The starting design was a 77-residue helical minibinder against the phosphocarrier protein HPr from Mycoplasmatota. All structures and binding changes described here came from computer modelling of the interface, and none was measured.

Target: MEREFVVTNEQGIHARPATKLVQLANDFSADLDLLYKGSTVDLKSIMGVLSLGVTRGSLVVIRANGEDENEAIKQITKFFQELNN

Starting design: MNSARVREALREVRRLIEEAERGRTGRLAKLLRLAAAALESNLADIPLGEFDDDGEIEDFLNVLISEARRNIRAAQQ

Co-folded model of the target and the binder:
Amino acid sequence: MEREFVVTNEQGIHARPATKLVQLANDFSADLDLLYKGSTVDLKSIMGVLSLGVTRGSLVVIRANGEDENEAIKQITKFFQELNN
Amino acid sequence: MNSARVREALREVRRLIEEAERGRTGRLAKLLRLAAAALESNLADIPLGEFDDDGEIEDFLNVLISEARRNIRAAQQ
Repeated sequence: MEREFVVTNEQGIHARPATKLVQLANDFSADLDLLYKGSTVDLKSIMGVLSLGVTRGSLVVIRANGEDENEAIKQITKFFQELNN
Repeated sequence: MNSARVREALREVRRLIEEAERGRTGRLAKLLRLAAAALESNLADIPLGEFDDDGEIEDFLNVLISEARRNIRAAQQ
């Protein structure tokens, strides 16, 4: 399952929201990947997420595969909605 | 975070930086230096623009230090 998100907050996915996203991702058993500009990283790794350098205006893709993939995508959607407000 | 907790965290982060550089995990060392800068800013009582409060710094440090320890252990095997 894949879903696209546009990051619209001024600072992008910097250390503060990256920490929250990684903590959220670790609540699920599904394999979760963050895709940006042709690179793929483990959404459960703070090092991975920060390495992508996701900035304002970026389009990212979340790939979820596992038993709880639908709930993971639902909660990640809420995360991006709150980040972008 | 009181100053004693911050100083303790800073010592551990500096130790992990040395280990990461020996293990050739330079990306980890770069993230740990960001954490050290945040702690140093807290000791100087200057808000770091990336973090809004001490709780956010603690969350970041916990996630980062836990991952750093796992990566260093894996690299030593």

The binder sat on HPr with two helices and the loop between them. From helix 2, L28 and L31 lay against target M47, L31 also reached L50, and R27 hydrogen-bonded to S51. Loop residues E50 and F51 covered target H14 and A15, while the binder's D52 and E56 formed salt bridges with R16. Along helix 3, F60 met target A15, V63 met I46, and E67 hydrogen-bonded to S45 and the backbone of I46 and M47.

## Round 1: The N-terminus and helix 1

With M1→P/R15→E swapped in, the design ended up a stronger binder in the model and became the incumbent. Neither binder position touched HPr steadily before or after. Elsewhere, binder L31 gained contact with target S51, L32 with M47, and E50 with the backbone of R16, so any benefit was probably indirect.

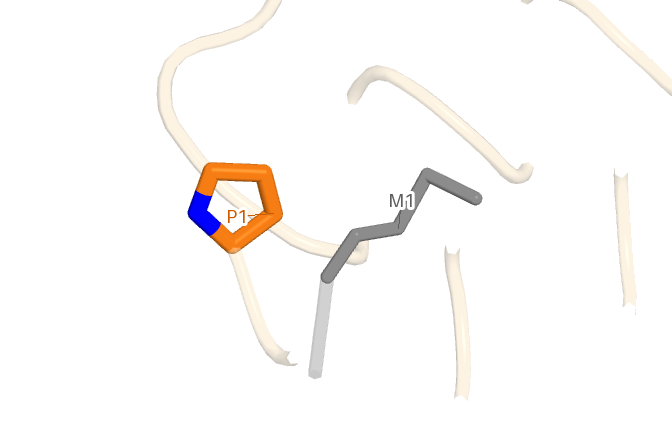
M1→P, with no target residue near enough to draw; in all close-ups the old side chain is gray, the new one orange and target residues blue. Throughout, dashed lines are the polar contacts of just the one model drawn; the text goes by what most predictions agree on, which may be fewer bonds.

## Round 2: Three interface positions

When L28→W/E56→I/E67→R was made, predicted binding went down sharply, and the variant could not be docked reliably. Binder L28 had rested on target M47, E56 had paired with R16, and E67 had bonded to S45 and the neighbouring backbone. Isoleucine cannot form a salt bridge and arginine cannot accept hydrogen bonds from backbone amides, so several anchors were plausibly lost together.

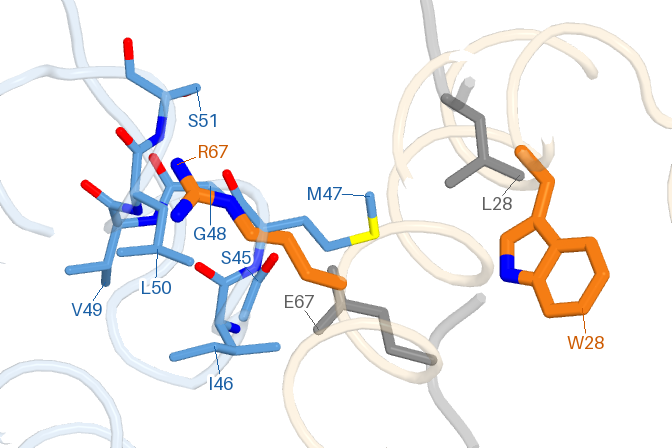
E67→R and L28→W laid onto the earlier pose, beside target S45 through S51.

## Round 3: Helix 2 and the loop before it

T25→L/A35→P appeared detrimental to predicted binding. Binder position 25 stayed clear of HPr. P35 gained a contact with target M47, but the binder's L31 lost S51 and D59 lost Q23. Proline lacks the amide hydrogen a helix needs and may have distorted helix 2.

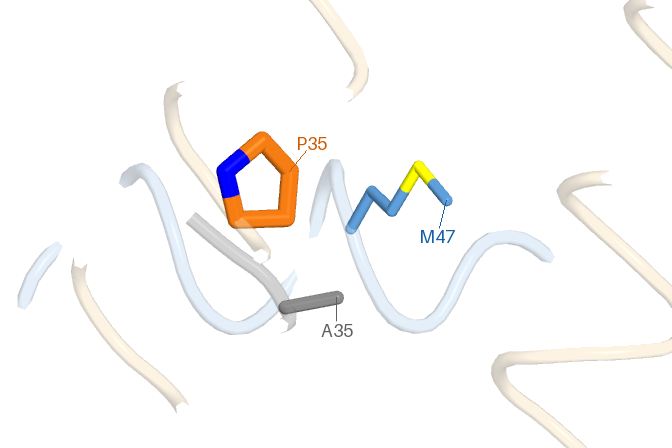
A35→P beside target M47.

## Round 4: Helices 2 and 3

Introducing A36→K/A37→E/V63→I decreased the computed affinity and left the pose uncertain. The two binder alanines had made no steady target contact, whereas V63 had touched target V22 and I46. Without a dependable structure, the cause could not be located.

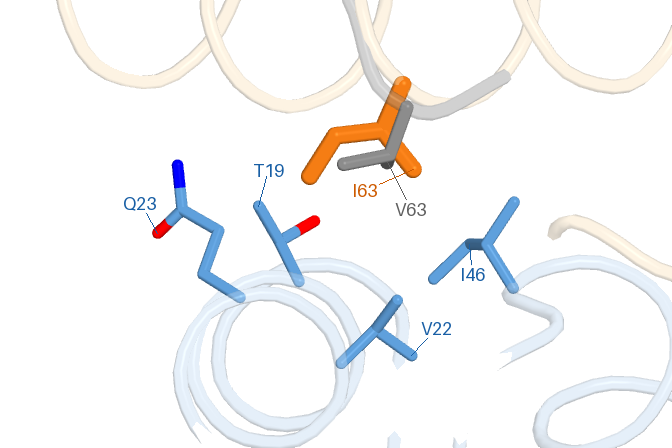
V63→I near target T19, V22, Q23 and I46.

## Round 5: Two isoleucines and a lysine

Swapping in L28→I/D52→K/V63→I gave a stronger predicted binder, which became the incumbent. Binder I28 still lay on target M47, and I63 kept V22 and I46, offering an extra carbon to that hydrophobic patch. K52 gave up the salt bridge to target R16 and simply rested against it, so that bridge was apparently dispensable. Binder E67 also regained a bond to the backbone of target M47. No single substitution could be credited, but V63→I alone now seemed an unlikely explanation for round 4.

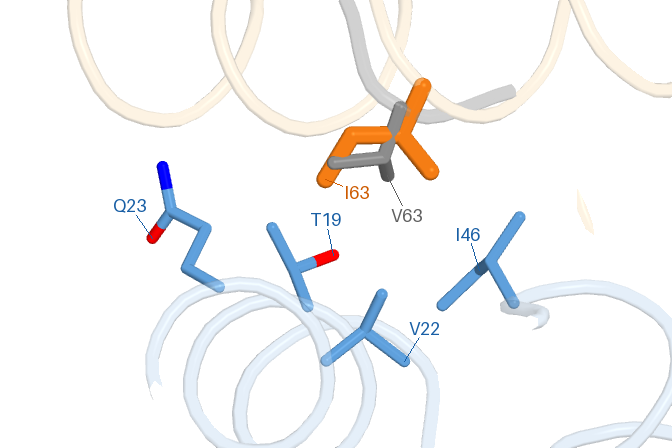
V63→I among target T19, V22, Q23 and I46.

## Round 6: The face of helix 3

With E56→L/F60→Y, modelled binding fell steeply. Binder E56 had bridged to both R16 and K20 of the target; leucine touched them but could balance neither charge. Y60 extended from target A15 to T19, I46 and L50, bringing a hydroxyl into largely nonpolar surroundings. Broader contact seemingly did not repay the lost salt bridges, and binder I28 and E50 also lost M47 and H14, respectively.

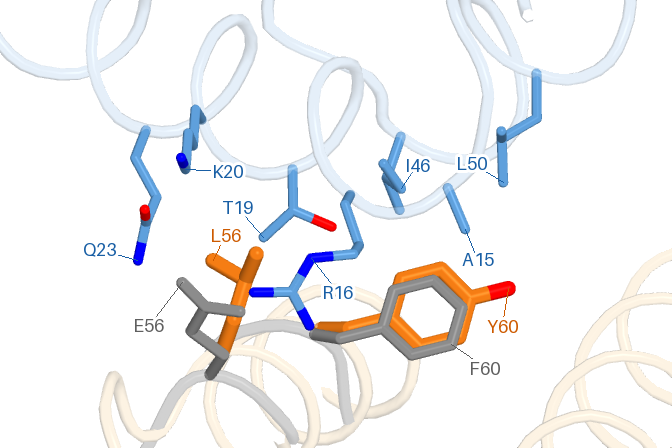
F60→Y and E56→L near target A15, R16, T19, K20, I46 and L50.

## Round 7: Two tryptophans

K52→W/L64→W looked highly detrimental to binding in the model, which found no convincing placement. Binder K52 had lain against target R16, and L64 against I46. The large indole rings may have lacked room at one or both sites.

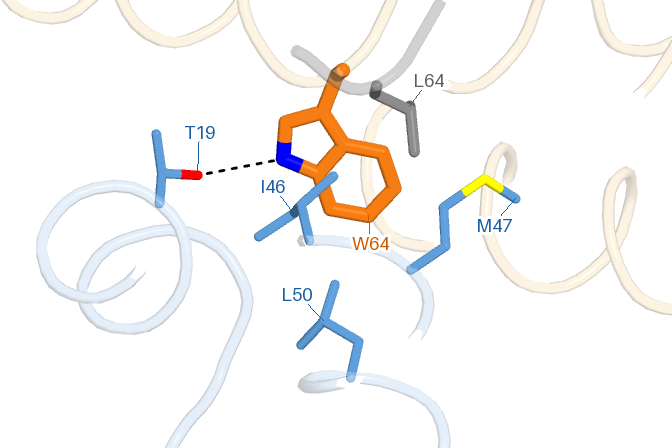
L64→W near target T19, I46, M47 and L50.

## Round 8: Positions 25 and 31

Introducing T25→L/L31→I increased the predicted affinity, and both substitutions were carried forward. Binder L25 made no steady contact. I31 kept target M47 and S51 and added L50, which leucine was no longer reaching. Isoleucine's branch near the backbone probably suited this patch better, although it was not tested alone.

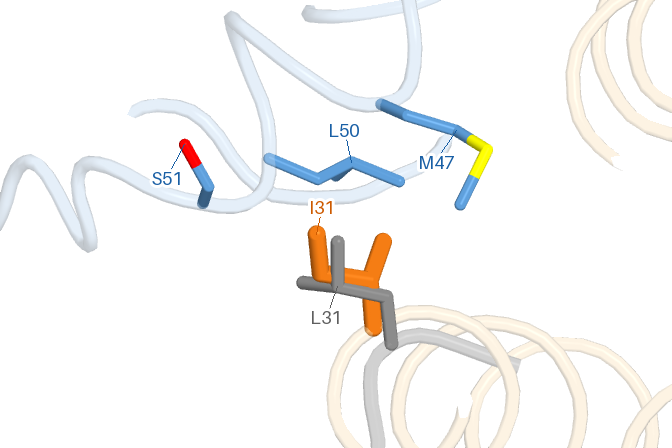
L31→I against target M47, L50 and S51.

## Round 9: Adjacent prolines

With L34→P/A35→P in place, the design came out a weaker predicted binder. Binder L34 had only grazed target L50, and neither proline made steady contact. F60 gained target I46 and L50, but I31 lost L50 and E50 lost A15, consistent with a disturbed helix 2 shifting the fit.

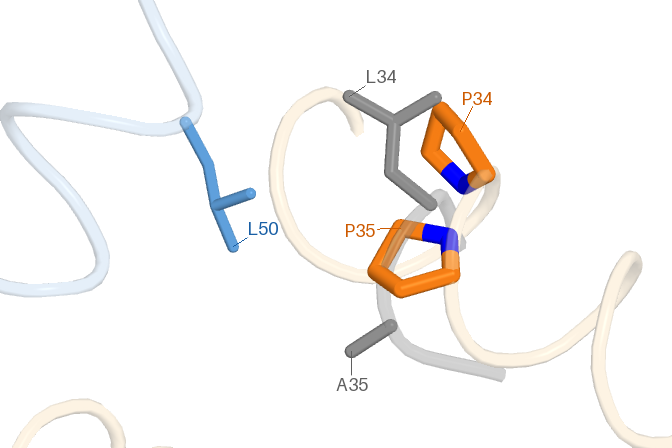
L34→P and A35→P near target L50.

## Round 10: Positions 31, 35 and 62

Making I31→L/A35→P/N62→D sent computed binding far down. Leucine at binder position 31 again missed target L50, while P35 and D62 stayed off the interface. The binder's D59 also lost Q23, and I63 lost V22. The reversion and the proline were both plausible causes.

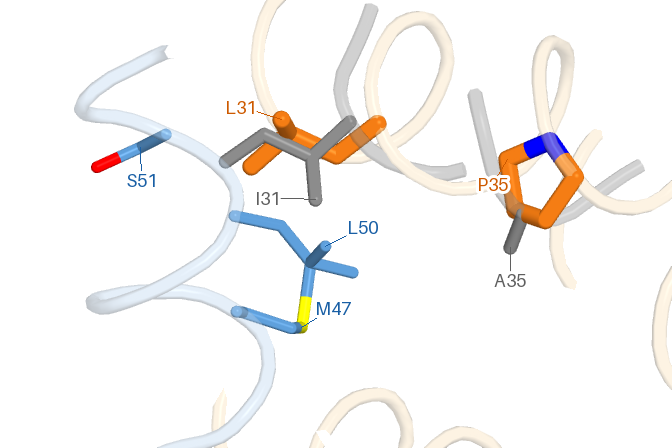
I31→L and A35→P near target M47, L50 and S51.

## Round 11: The start of helix 3

D53→T/D54→P appeared very damaging to predicted binding, though neither binder position contacted HPr steadily. Binder F60 lost target T19, and I63 lost V22. The aspartates may have helped to set the start of helix 3, but the contacts alone did not explain so large a drop.

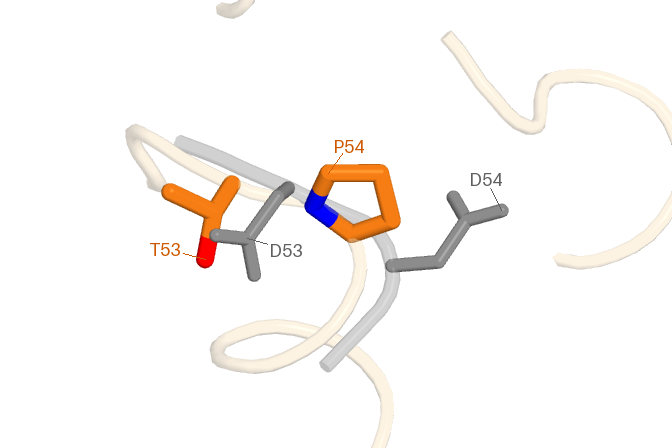
D53→T and D54→P, with no target residue near enough to draw.

## Round 12: Positions 28, 31 and 59

Introducing I28→V/I31→M/D59→Y greatly decreased the modelled affinity. Binder V28 and M31 kept the same target partners, although a smaller or more flexible side chain might fit them less snugly. Y59 lay on target T19 and Q23 without the hydrogen bond that aspartate had made to Q23, and binder F60 lost A15.

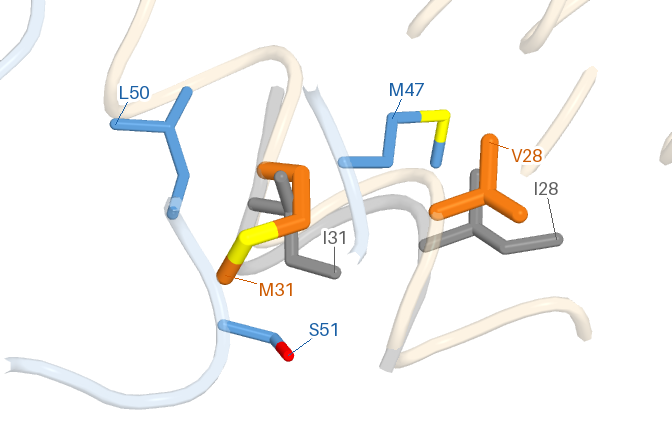
I31→M and I28→V beside target M47, L50 and S51.

## Round 13: Two tyrosines in the loop

Swapping in F51→Y/K52→Y left a much weaker predicted binder. Binder F51 had covered target A15 and R16, whereas Y51 only brushed R16. Y52 removed a positive charge beside R16, yet binder E50 lost its backbone hydrogen bonds to A15 and R16. The new side chains may have unseated the loop.

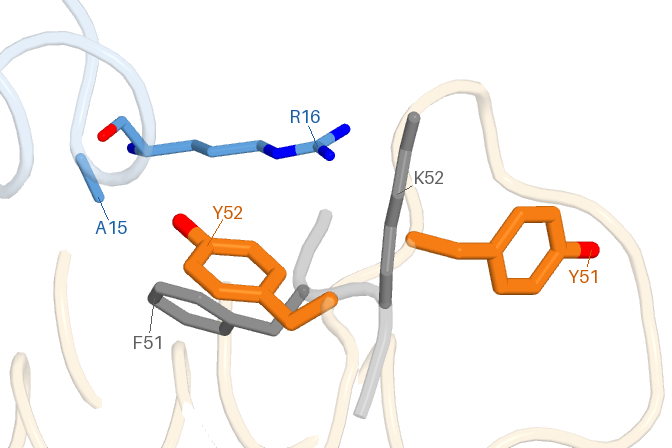
F51→Y and K52→Y beside target A15 and R16.

## Round 14: One site on each helix

When E21→R/I31→L/D59→A was made, expected binding dropped heavily. Binder position 21 remained out of contact. L31 once more failed to reach target L50, and A59, unable to hydrogen-bond through its side chain, only skimmed T19 and Q23. Either loss could have contributed.

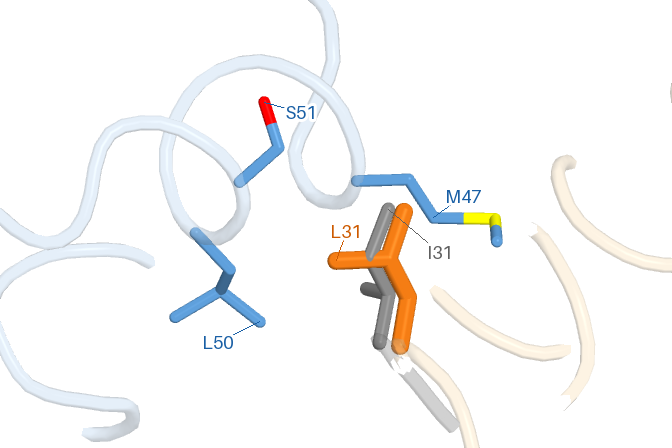
I31→L beside target M47, L50 and S51.

## Round 15: Positions 56, 59 and 60

E56→Y/D59→L/F60→M appeared strongly detrimental to modelled binding, and no trustworthy pose emerged. The substitutions removed the binder's acidic partners for target R16, K20 and Q23, along with the ring over A15 and T19. This stretch of HPr likely needs polar partners as well as hydrophobic cover.

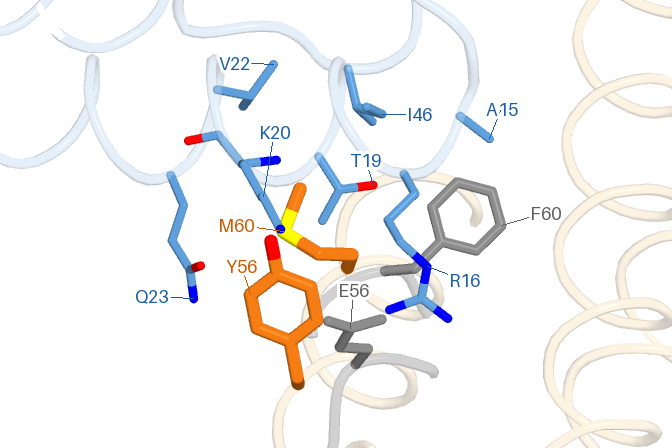
F60→M and E56→Y near target A15, R16, T19, K20 and Q23.

## Round 16: Positions 27, 48 and 74

Introducing R27→E/L48→N/A74→E raised the predicted affinity and produced a new incumbent. Binder position 27 lost its hydrogen bond to target S51, and none of the new residues touched HPr steadily. The contacts did not explain the gain, though a more negative binder might suit the basic patch at target R16 and K20.

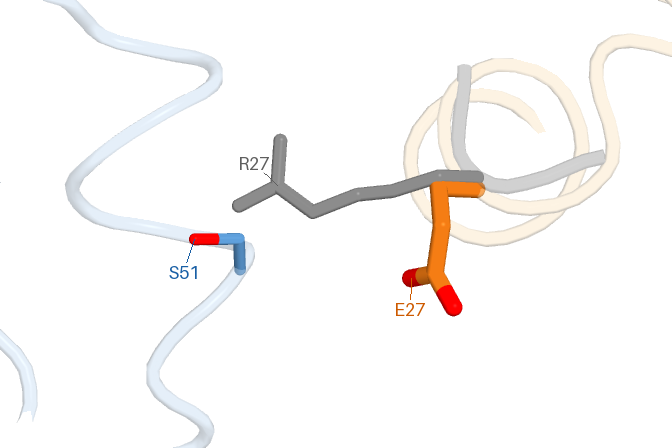
R27→E near target S51.

## Round 17: Positions 34 and 35 revisited

Placed in the new incumbent, L34→P/A35→P again gave a weaker predicted binder. Binder P34 lost leucine's slight contact with target L50, and P35 only grazed A15 and L50. The binder's I63 lost V22 and L64 lost I46. The details differed from round 9 but still suggested a disturbed helix.

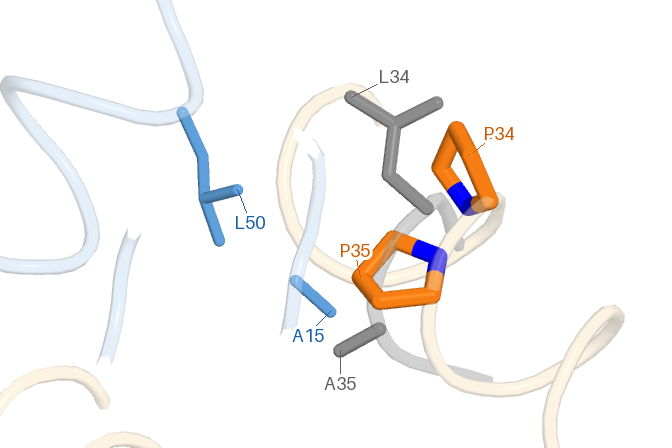
A35→P and L34→P near target A15 and L50.

## Round 18: Positions 22 and 34

With R22→A/L34→P, computed binding went down markedly. Binder position 22 had no steady contact either way, P34 no longer reached target L50, and binder E50 stopped resting on A15. Such small contact changes suggested that the cost lay in the binder's own structure.

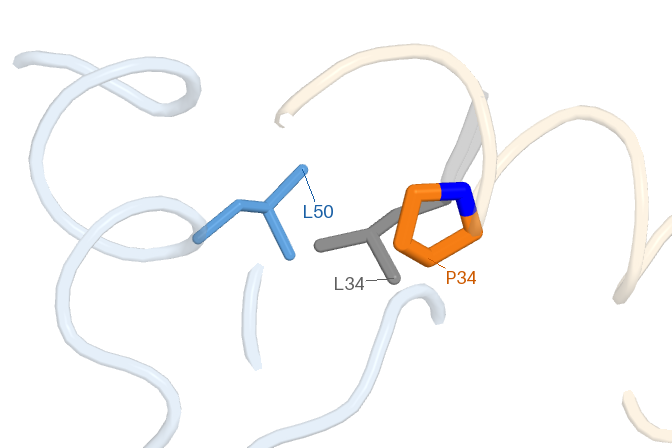
L34→P near target L50.

The best design overall was the incumbent from round 16, which also carried the substitutions of rounds 1, 5 and 8. It was predicted to bind far better than the start, with a confidently modelled interface.

Final design: PNSARVREALREVRELIEEAERGRLGEIAKILRLAAAALESNLADIPNGEFKDDGEIEDFLNILISEARRNIREAQQ

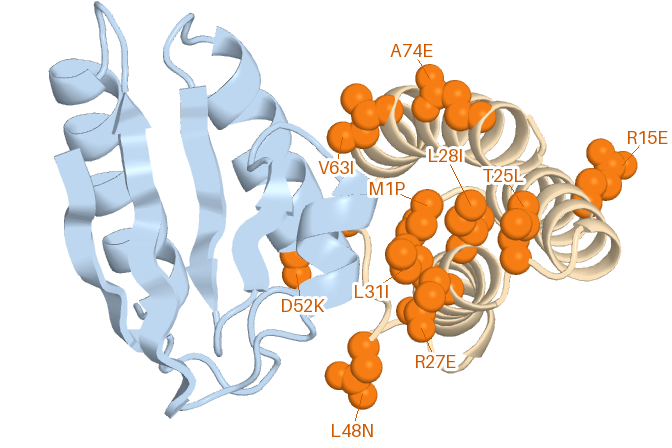
The final complex, with HPr pale blue, the binder pale orange and side chains that differ from the start as orange spheres.

For the hydrophobic patch formed by target V22, I46, M47 and L50, the predictions favored branched aliphatic side chains: isoleucine at binder positions 28, 31 and 63, and leucine at 32 and 64. They favored keeping phenylalanine at 51 and 60, over target A15 and its neighbours. Around these, the best design kept four acidic binder residues: E50 for target H14 and the backbone of A15 and R16, E56 for R16 and K20, D59 for Q23, and E67 for S45 and the backbone of I46 and M47. The original salt bridge from binder position 52 and hydrogen bond from 27 appeared expendable.

The predictions disfavored prolines in helix 2, tryptophan or tyrosine at the interface positions tried, and replacement of binder E56, D59 or E67. Because substitutions always came in groups, these preferences are inferred from recurring patterns, and some rest on a single variant.